Designing a minibinder against Listeria Lin1276

The binding site on the Listeria protein Lin1276 posed a problem of mixed chemistry. Its strands and loops placed arginines, which can pair with acids, close to aromatic and aliphatic side chains, which prefer shelter from water. A binder had to cover the greasy groups without burying a charge that lacked a partner.

The target sequence, possibly one domain of the protein: METKNVELGSIMAFCVKSLKDIASNIKIYEKSVPTNFVSPSLYFPQPSVSGVGASLSSFKNICIWNIKVFDSDKVKAFKIAEVVRNAFYSKRLIIPVLKPDGEESGFFIRLKSVDIRDGDEFSKSIILNWDSYERYHTEAKMVISDENALQINGGLKNG

The starting minibinder, 90 residues long: MEIDEEEIKRILKKHGVEEEIILEYDEEKDELDVVSWYDGLKVEVDLILNDEGEPEGYPTFKGDATPEDVKKLENLAKDLAELFKKMLNQ

This is the structural model for those sequences.
């Protein structure tokens, strides 16, 4: 669907920006790719996410985003993928997080890797890999950070 | 590299971040990720040395941040970057 995740939107924006000199008007697909798709184009499917335990209170989401570059000319498809990959590595895989208005938030995302794989005859894959740690919900932390949690008496009787 | 976990925790506490941490060191790149929690939400600082050998820290926060929160987490990242350089040079 529409990319509302701040991280995914920021990564997508970086990919598109990296192509300003060679494919400034490249077609972007996010939901699905029609059978009569435009070349060149980029397809941003949903990333693959798997989980593994990290600590007693947290887990790690391992995220892989397999972005497709479609072009009937496989030299051009590779060049597009290479420009995107090189742009990420020129930033040491650290890119800015954007606010919804497109302004930089002051925060960053670090990717673990950006790789190019062969696709079919008319595509190349750009494989983005990153981890995202998440905390298991803890009732004690919620109670402390909820301003109303310390008012569990239903308000003071004398009011 | 020997990671000074206690000093990392001290720096986190100085900036109001929890001492519960996850550390991930990439020996091939000499890069260190420090993951912790701020207001119950993930905060992460990615620590690298740039091409000039100077330490840099890049904060990430999972929640909505006020300008004060951004400044605080940027200062945390600076302190951790300085520590990171020390740990790499020991």
């Amino acid at each position: 669907m529409e990319t509302k995740n701040v991280e995914l939107g920021s990564i997508m924006a970086f990919c598109v920006k990296s192509l300003k000199d060679i494919a400034s008007n490249i077609k972007i697909y996010e939901k699905s790719v029609p059978t009569n798709f435009v070349s060149p184009s980029l397809y941003f499917p949903q990333p693959s996410v798997s989980g593994v335990g990290a600590s007693l209170s947290s887990f790690k989401n391992i995220c892989i985003w397999n972005i497709k570059v479609f072009d009937s000319d496989k030299v051009k498809a590779f060049k597009i993928a290479e420009v995107v990959r090189n742009a990420f590595y020129s930033k040491r895989l650290i890119i800015p997080v954007l606010k919804p208005d497109g302004e930089e938030s002051g925060f960053f995302i670090r990717l673990k890797s950006v790789d190019i794989r062969d696709g079919d005859e008319f595509s190349k894959s750009i494989i983005l890999n990153w981890d995202s740690y998440e905390r298991y919900h803890t009732e004690a932390k919620m109670v402390i950070s909820d301003e109303n949690a310390l008012q569990i008496n239903g308000g003071l009787k004398n009011g | 590299m020997e990671i000074d976990e206690e000093e990392i925790k001290r720096i986190l506490k100085k900036h109001g971040v929890e001492e519960e941490i996850i550390l991930e060191y990439d020996e091939e790149k000499d890069e260190l990720d420090v993951v912790s929690w701020y207001d119950g939400l993930k905060v992460e600082v990615d620590l690298i040395l740039n091409d000039e050998g100077e330490p840099e820290g890049y904060p990430t926060f999972k929640g909505d941040a006020t300008p004060e929160d951004v400044k605080k987490l940027e200062n945390l990242a600076k302190d951790l970057a300085e520590l990171f350089k020390k740990m790499l040079n020991q």

All structures were computed rather than measured, as was every verdict on whether a substitution strengthened, weakened or maintained binding. Each round modified the best variant so far, called the working design, and was compared with it.

1. The first round combined G to Y at position 40 with D to N at position 51, both in binder loops. G40 had no steady target contact, while D51 formed a salt bridge with target R92. Predicted affinity was about the same, and the starting design was kept. Y40 found no stable partner, and N51 hydrogen-bonded to R92, suggesting that a neutral polar group could serve there. Salt bridges elsewhere, from binder E20 and D33, dropped out without an evident net cost.

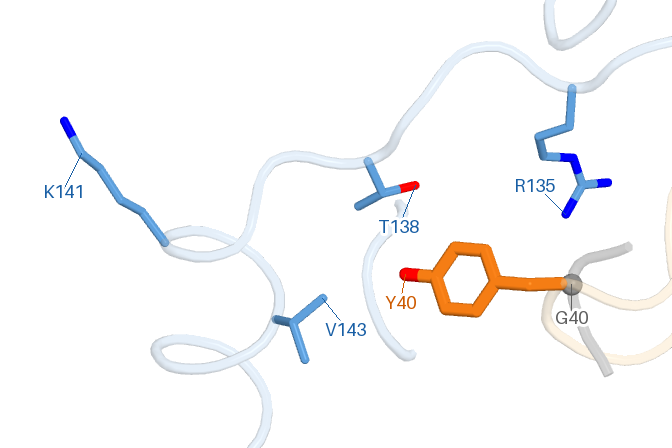
G to Y at position 40 is shown with target R135, T138, K141 and V143, with the old residue gray, the new one orange and the target's residues blue. The close-ups each come from a single predicted structure, whose polar contacts are dashed; some don't hold up in repeat predictions, and the text doesn't count them.

2. The substitution was T to S at position 60, in the binder's fourth strand, where threonine hydrogen-bonded to the backbone of target F108. It was computed to be neutral and was not adopted. Serine only grazed target F107 and F108, so the hydrogen bond appeared dispensable in this setting.

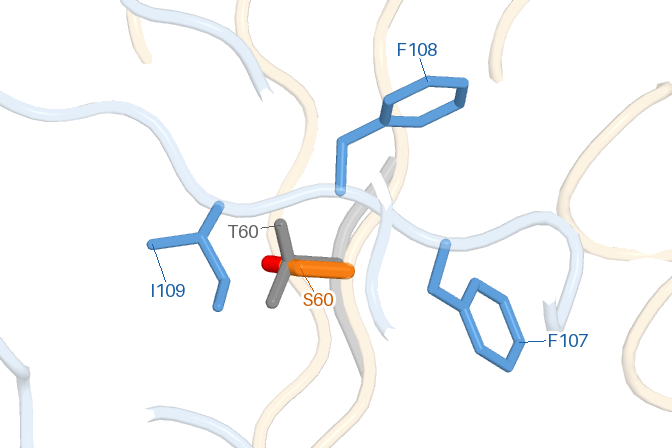
T to S at position 60 is shown with target F107, F108 and I109.

3. This round paired E to A at position 18 with E to Q at position 20. Both loop glutamates formed salt bridges with target R135, and E20 also hydrogen-bonded to target S57. The pair was expected to reduce affinity and was set aside. The variant could not be placed on the target with confidence. Loss of negative charge near R135 was a plausible cause, though the substitutions' separate effects were unknown.

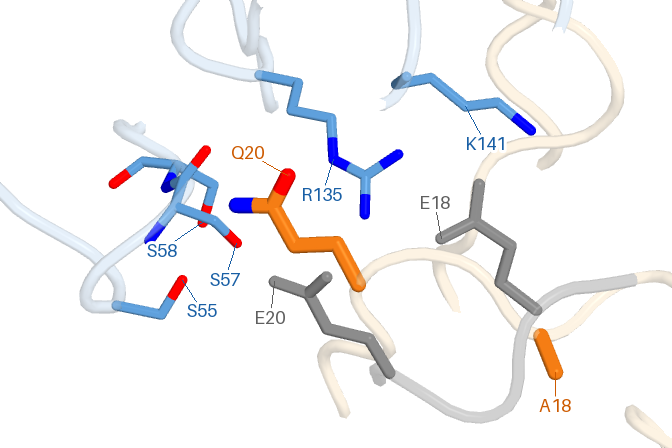
E to A at position 18 and E to Q at position 20 are laid onto the working design's pose beside target S55, S57, S58 and R135.

4. Next came E to Q at position 31, in the second strand, where glutamate lay against target R110 and paired with its charge. Predicted affinity was lower, so E31 stayed. No reliable bound arrangement emerged. Because glutamine has nearly the same shape as glutamate, the result pointed to the charge as the useful feature.

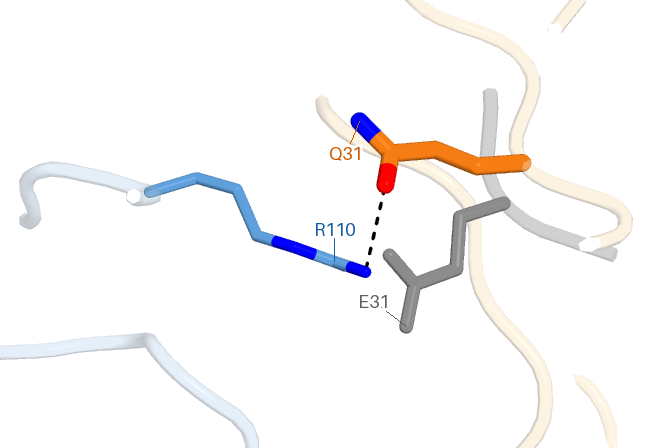
E to Q at position 31 is shown with target R110.

5. The third strand received K to P at position 42, where lysine rested against target Y133. The substitution was computed to be favorable and entered the working design. Proline still met Y133, binder E44 now joined it, and binder I22 gained target A54 and S55. Binder W37 lost its packing with Y133, as did binder E31 with target R110. Proline often disrupts strands, but here its compact, rigid ring may have let the sheet settle differently against the target.

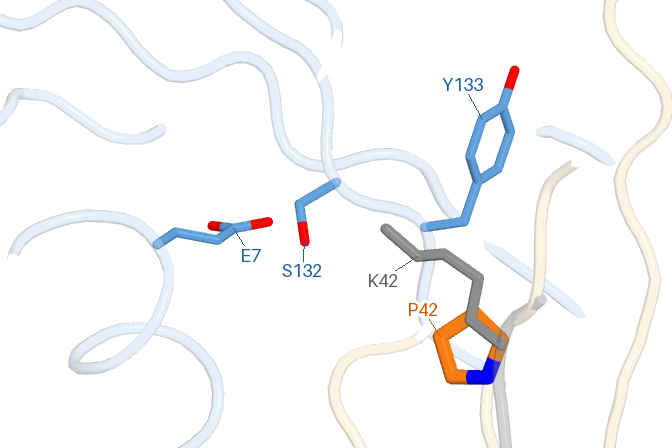
K to P at position 42 is shown with target E7, S132 and Y133.

6. With P to I at position 42, a branched side chain replaced the ring that touched target Y133. This was predicted to diminish binding, and proline was retained. Isoleucine reached both Y133 and target E134, but binder W37 lost E134 and binder E20 lost its salt bridge to target R135. The extra bulk may have gained local contact at its neighbors' expense.

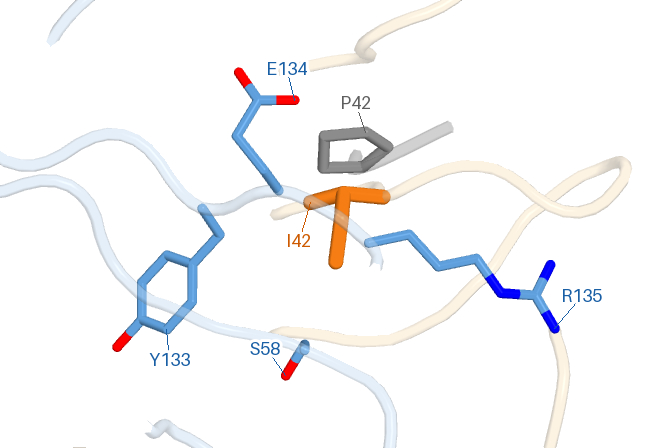
P to I at position 42 is shown with target S58, Y133, E134 and R135.

7. This round joined P to K at position 59 with A to L at position 65. P59, in the fourth strand, lay against target F107 and F108 and shared a backbone hydrogen bond with F108, while A65 touched F107 from a loop. Predicted affinity was far lower, and neither substitution was kept. The binder's placement became uncertain. A charge beside the aromatic rings, crowding by leucine, or both could have been responsible.

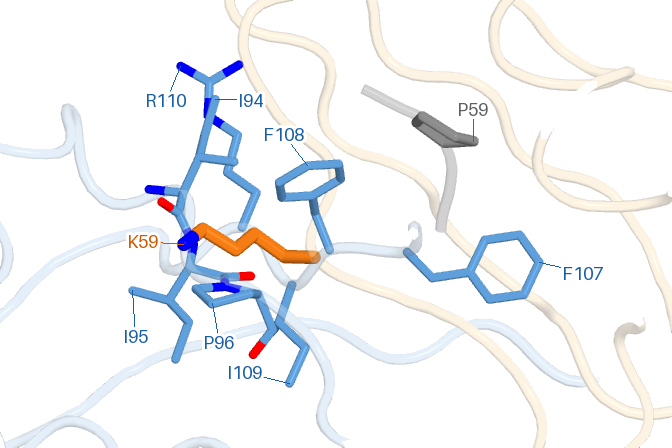
P to K at position 59 is laid onto the working design's pose near target I94, F107, F108 and R110.

8. The substitution E to V at position 18 put a hydrophobic group in place of a loop acid paired with target R135. It was computed to be unfavorable and was dropped. Valine made no lasting target contact, and packing was lost between binder I22 and target S55 and between binder E44 and target Y133. The missing salt bridge was the simplest explanation.

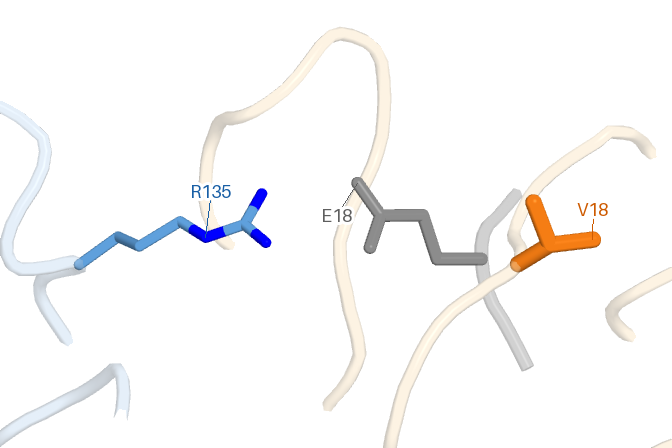
E to V at position 18 is shown with target R135.

9. With P to F at position 42, an aromatic ring replaced the proline beside target Y133. This was expected to reduce affinity greatly, so P42 remained. The complex could not be modelled with confidence. Since lysine, isoleucine and phenylalanine all fared worse than proline, the position seemed to favor a small side chain, a constrained backbone, or both.

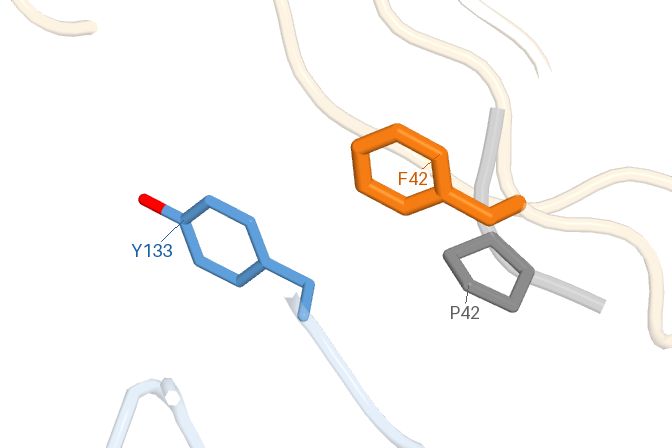
P to F at position 42 is shown with target Y133.

10. Next was E to T at position 18, which offered a small polar group in place of the acid bridging to target R135. Predicted affinity was lower, and glutamate was kept. Like valine, threonine found no steady partner. A hydroxyl apparently could not replace the reach and charge of glutamate.

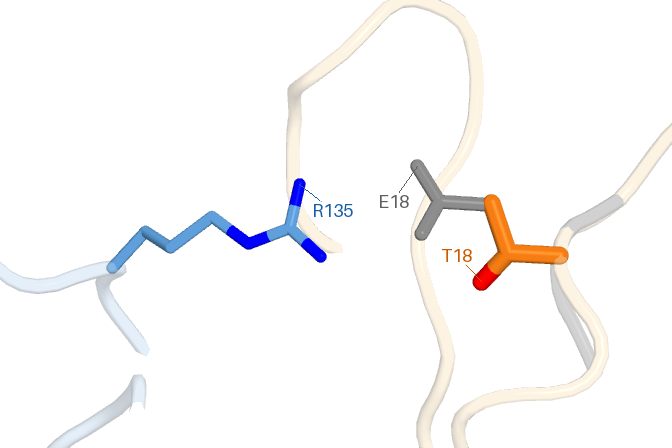
E to T at position 18 is shown with target R135.

11. The third strand received D to F at position 46, where aspartate lay against target R110 and formed a salt bridge with it. This was predicted to boost binding greatly, and the variant became the working design. Phenylalanine contacted both R110 and target I109, while binder K62 gained a hydrogen bond to the backbone of target Y133. The ring probably buried nonpolar surface, while binder E31 and D33 remained available to balance the arginine's charge.

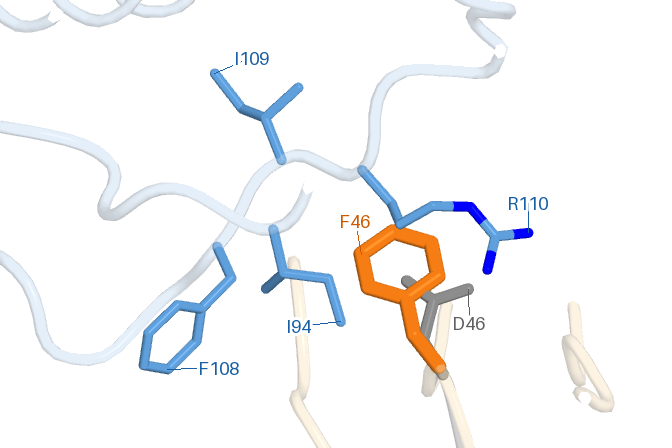
D to F at position 46 is shown with target I94, F108, I109 and R110.

12. On the same strand came E to F at position 44, where glutamate leaned on target Y133. The substitution was computed to be strongly unfavorable and was discarded. Phenylalanine still touched Y133, but binder T60 and K62 lost their hydrogen bonds to the target backbone at F108 and Y133, respectively. The rigid ring may have disturbed the fit of the neighboring strand.

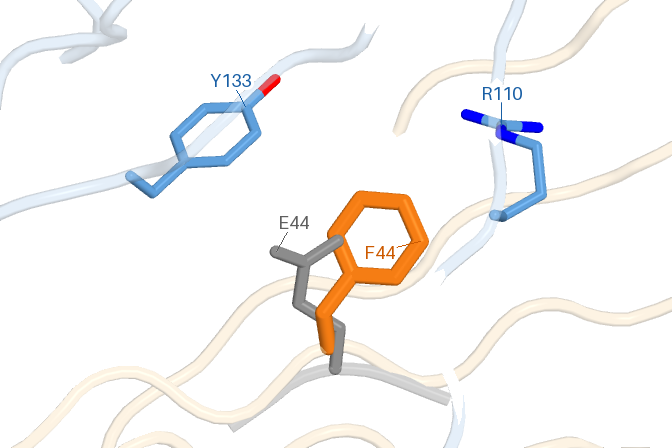
E to F at position 44 is shown with target R110 and Y133.

13. The substitution D to T at position 64 altered a loop residue with no consistent target contact. Predicted affinity was essentially unchanged, and D64 stayed. Threonine also lacked a partner, which probably explained the tolerance. Some contacts elsewhere lapsed, including that of binder F46 with target I109, without shifting the overall prediction.

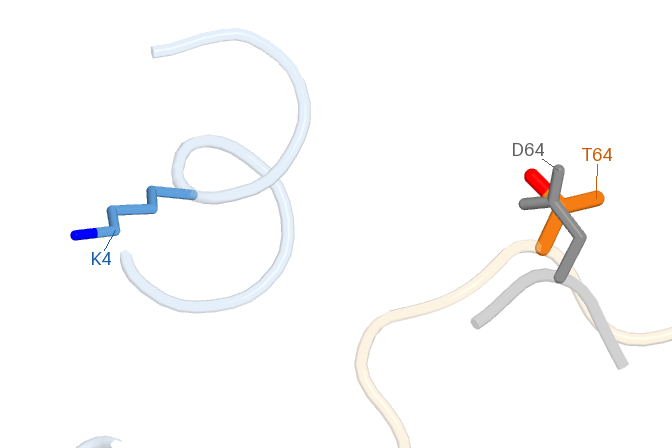
D to T at position 64 is shown with target K4.

14. This round combined T to S at position 60 with E to Q at position 74. T60 hydrogen-bonded to the backbone of target F108, and E74, in the second helix, only brushed target G106. The pair was expected to enhance affinity, and both entered the working design. Serine kept the hydrogen bond and glutamine remained marginal, so the contacts did not explain the gain. Serine alone had been neutral in round 2, but in a different background, so neither substitution could be given the credit.

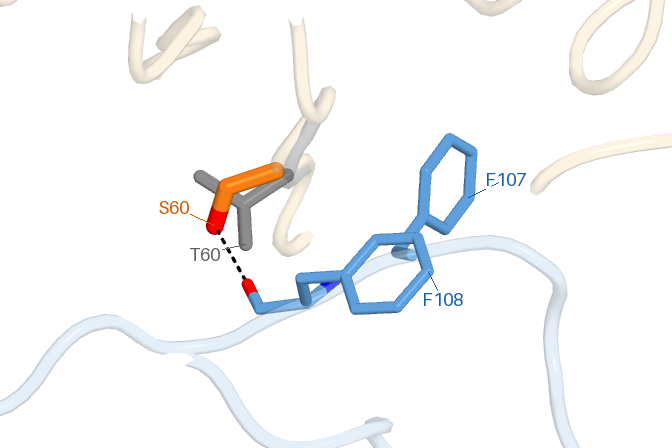
T to S at position 60 is shown with target F107 and F108.

15. The first strand received I to R at position 22, where isoleucine nestled against target A54, S55 and Y133. This was predicted to diminish binding and was not carried forward. Arginine traded that packing for a hydrogen bond to the backbone of A54, which probably repaid neither the lost contact nor the cost of drawing a charge out of water.

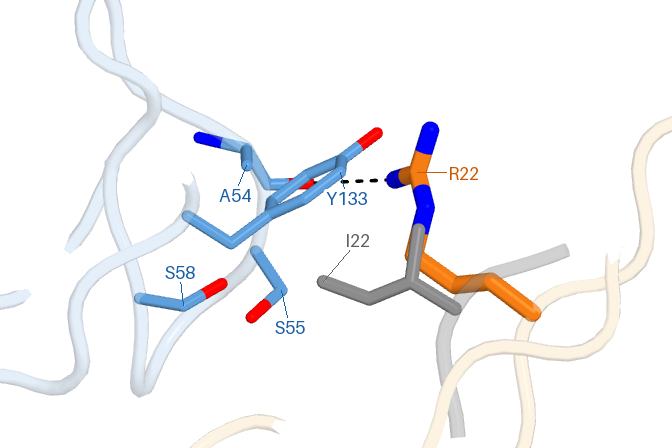
I to R at position 22 is shown with target A54, S55, S58 and Y133.

16. Here G to Y at position 40 accompanied Y to H at position 58. G40 only skimmed target R135, while Y58, in the fourth strand, covered target I94 and F108. The pair was computed to be neutral, leaving the working design as it was. Y40 stayed peripheral, histidine kept the contacts of Y58, and binder F46 gained I94. A smaller ring appeared adequate at position 58, at least in this combination.

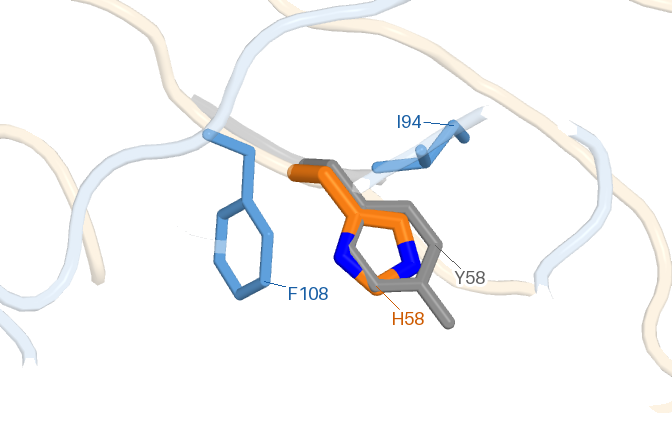
Y to H at position 58 is shown with target I94 and F108.

17. The substitution K to S at position 62 shortened a loop lysine that hydrogen-bonded to target S132 and the backbone of target Y133 and paired with target E134. Predicted affinity was about the same, and lysine was retained. Serine gave up those interactions and touched target T3 instead. The lysine's polar contacts may have been worth little more than the contacts with water that they replaced.

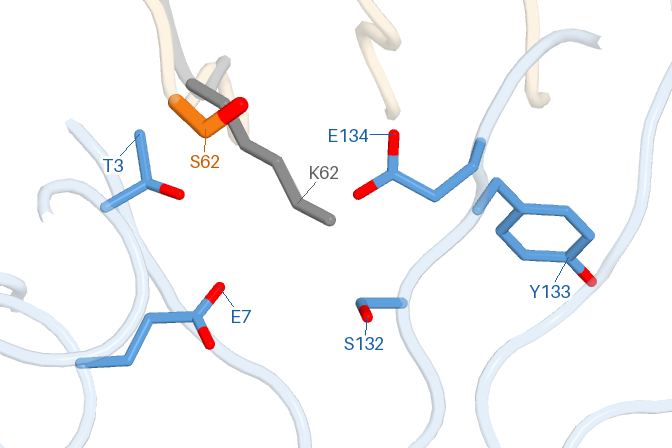
K to S at position 62 is shown with target T3, E7, S132, Y133 and E134.

18. This round paired E to N at position 20 with V to Y at position 35. E20 engaged target S57 and R135, while V35, in the second strand, sat against target Y133. The pair was expected to reduce affinity and was set aside. Asparagine held no steady contact, tyrosine still met Y133, and binder I22 lost target A54 and S55. The missing charge, the added bulk, or both may have loosened this region.

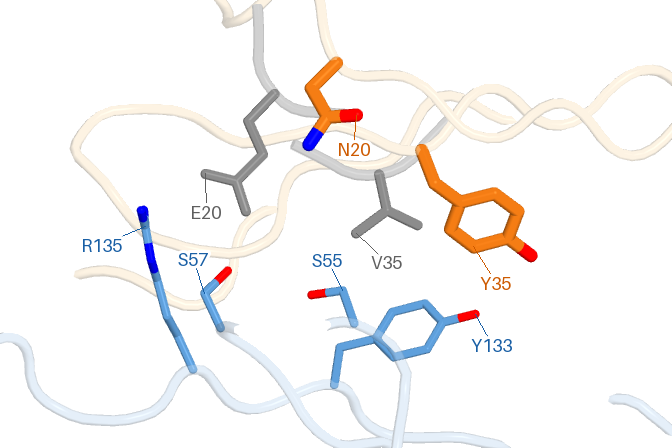
E to N at position 20 and V to Y at position 35 are shown with target S55, S57, Y133 and R135.

The best design overall came from round 14, and its predicted affinity was far higher than that of the start. It carried K to P at position 42, D to F at position 46, T to S at position 60 and E to Q at position 74, and its interface was modelled with confidence.

Its sequence: MEIDEEEIKRILKKHGVEEEIILEYDEEKDELDVVSWYDGLPVEVFLILNDEGEPEGYPSFKGDATPEDVKKLQNLAKDLAELFKKMLNQ

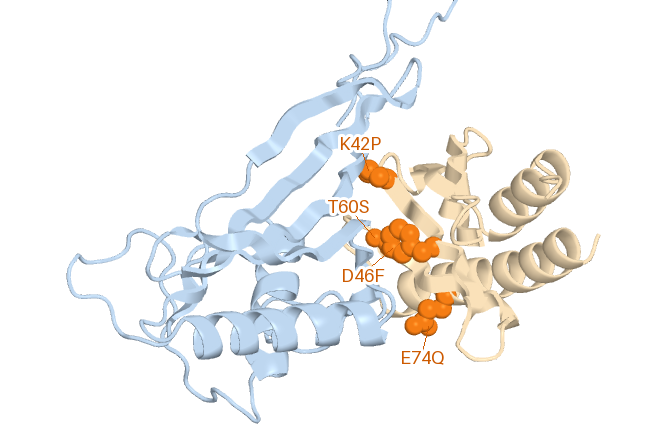
The whole final complex is shown with the target pale blue, the binder pale orange and the side chains that differ from the start as orange spheres.

Taken together, the predictions favored acids facing the target's arginines, with a ring at one particular spot. Binder E18 suited target R135, as probably did E20, which was never changed alone. Target R110 was best served by binder E31 and D33 alongside F46, which also reached target I109.

Around target Y133, the predictions favored proline at binder position 42, isoleucine at 22 and glutamate at 44, with V35 completing the patch. Target I94, F107 and F108 were covered by binder I48, Y58, P59, F61, A65, V70 and L73, a largely nonpolar surface whose members were not tested singly. Serine at binder position 60 and glutamine at 74 were favored as a pair, while positions 40, 51, 58, 62 and 64 tolerated the substitutions tried.

The predictions argued against removing the charge at binder position 18 or 31, placing arginine at 22, and combining lysine at 59 with leucine at 65. They also disfavored larger side chains at 42 and phenylalanine at 44, even though that same ring was strongly favored nearby at 46.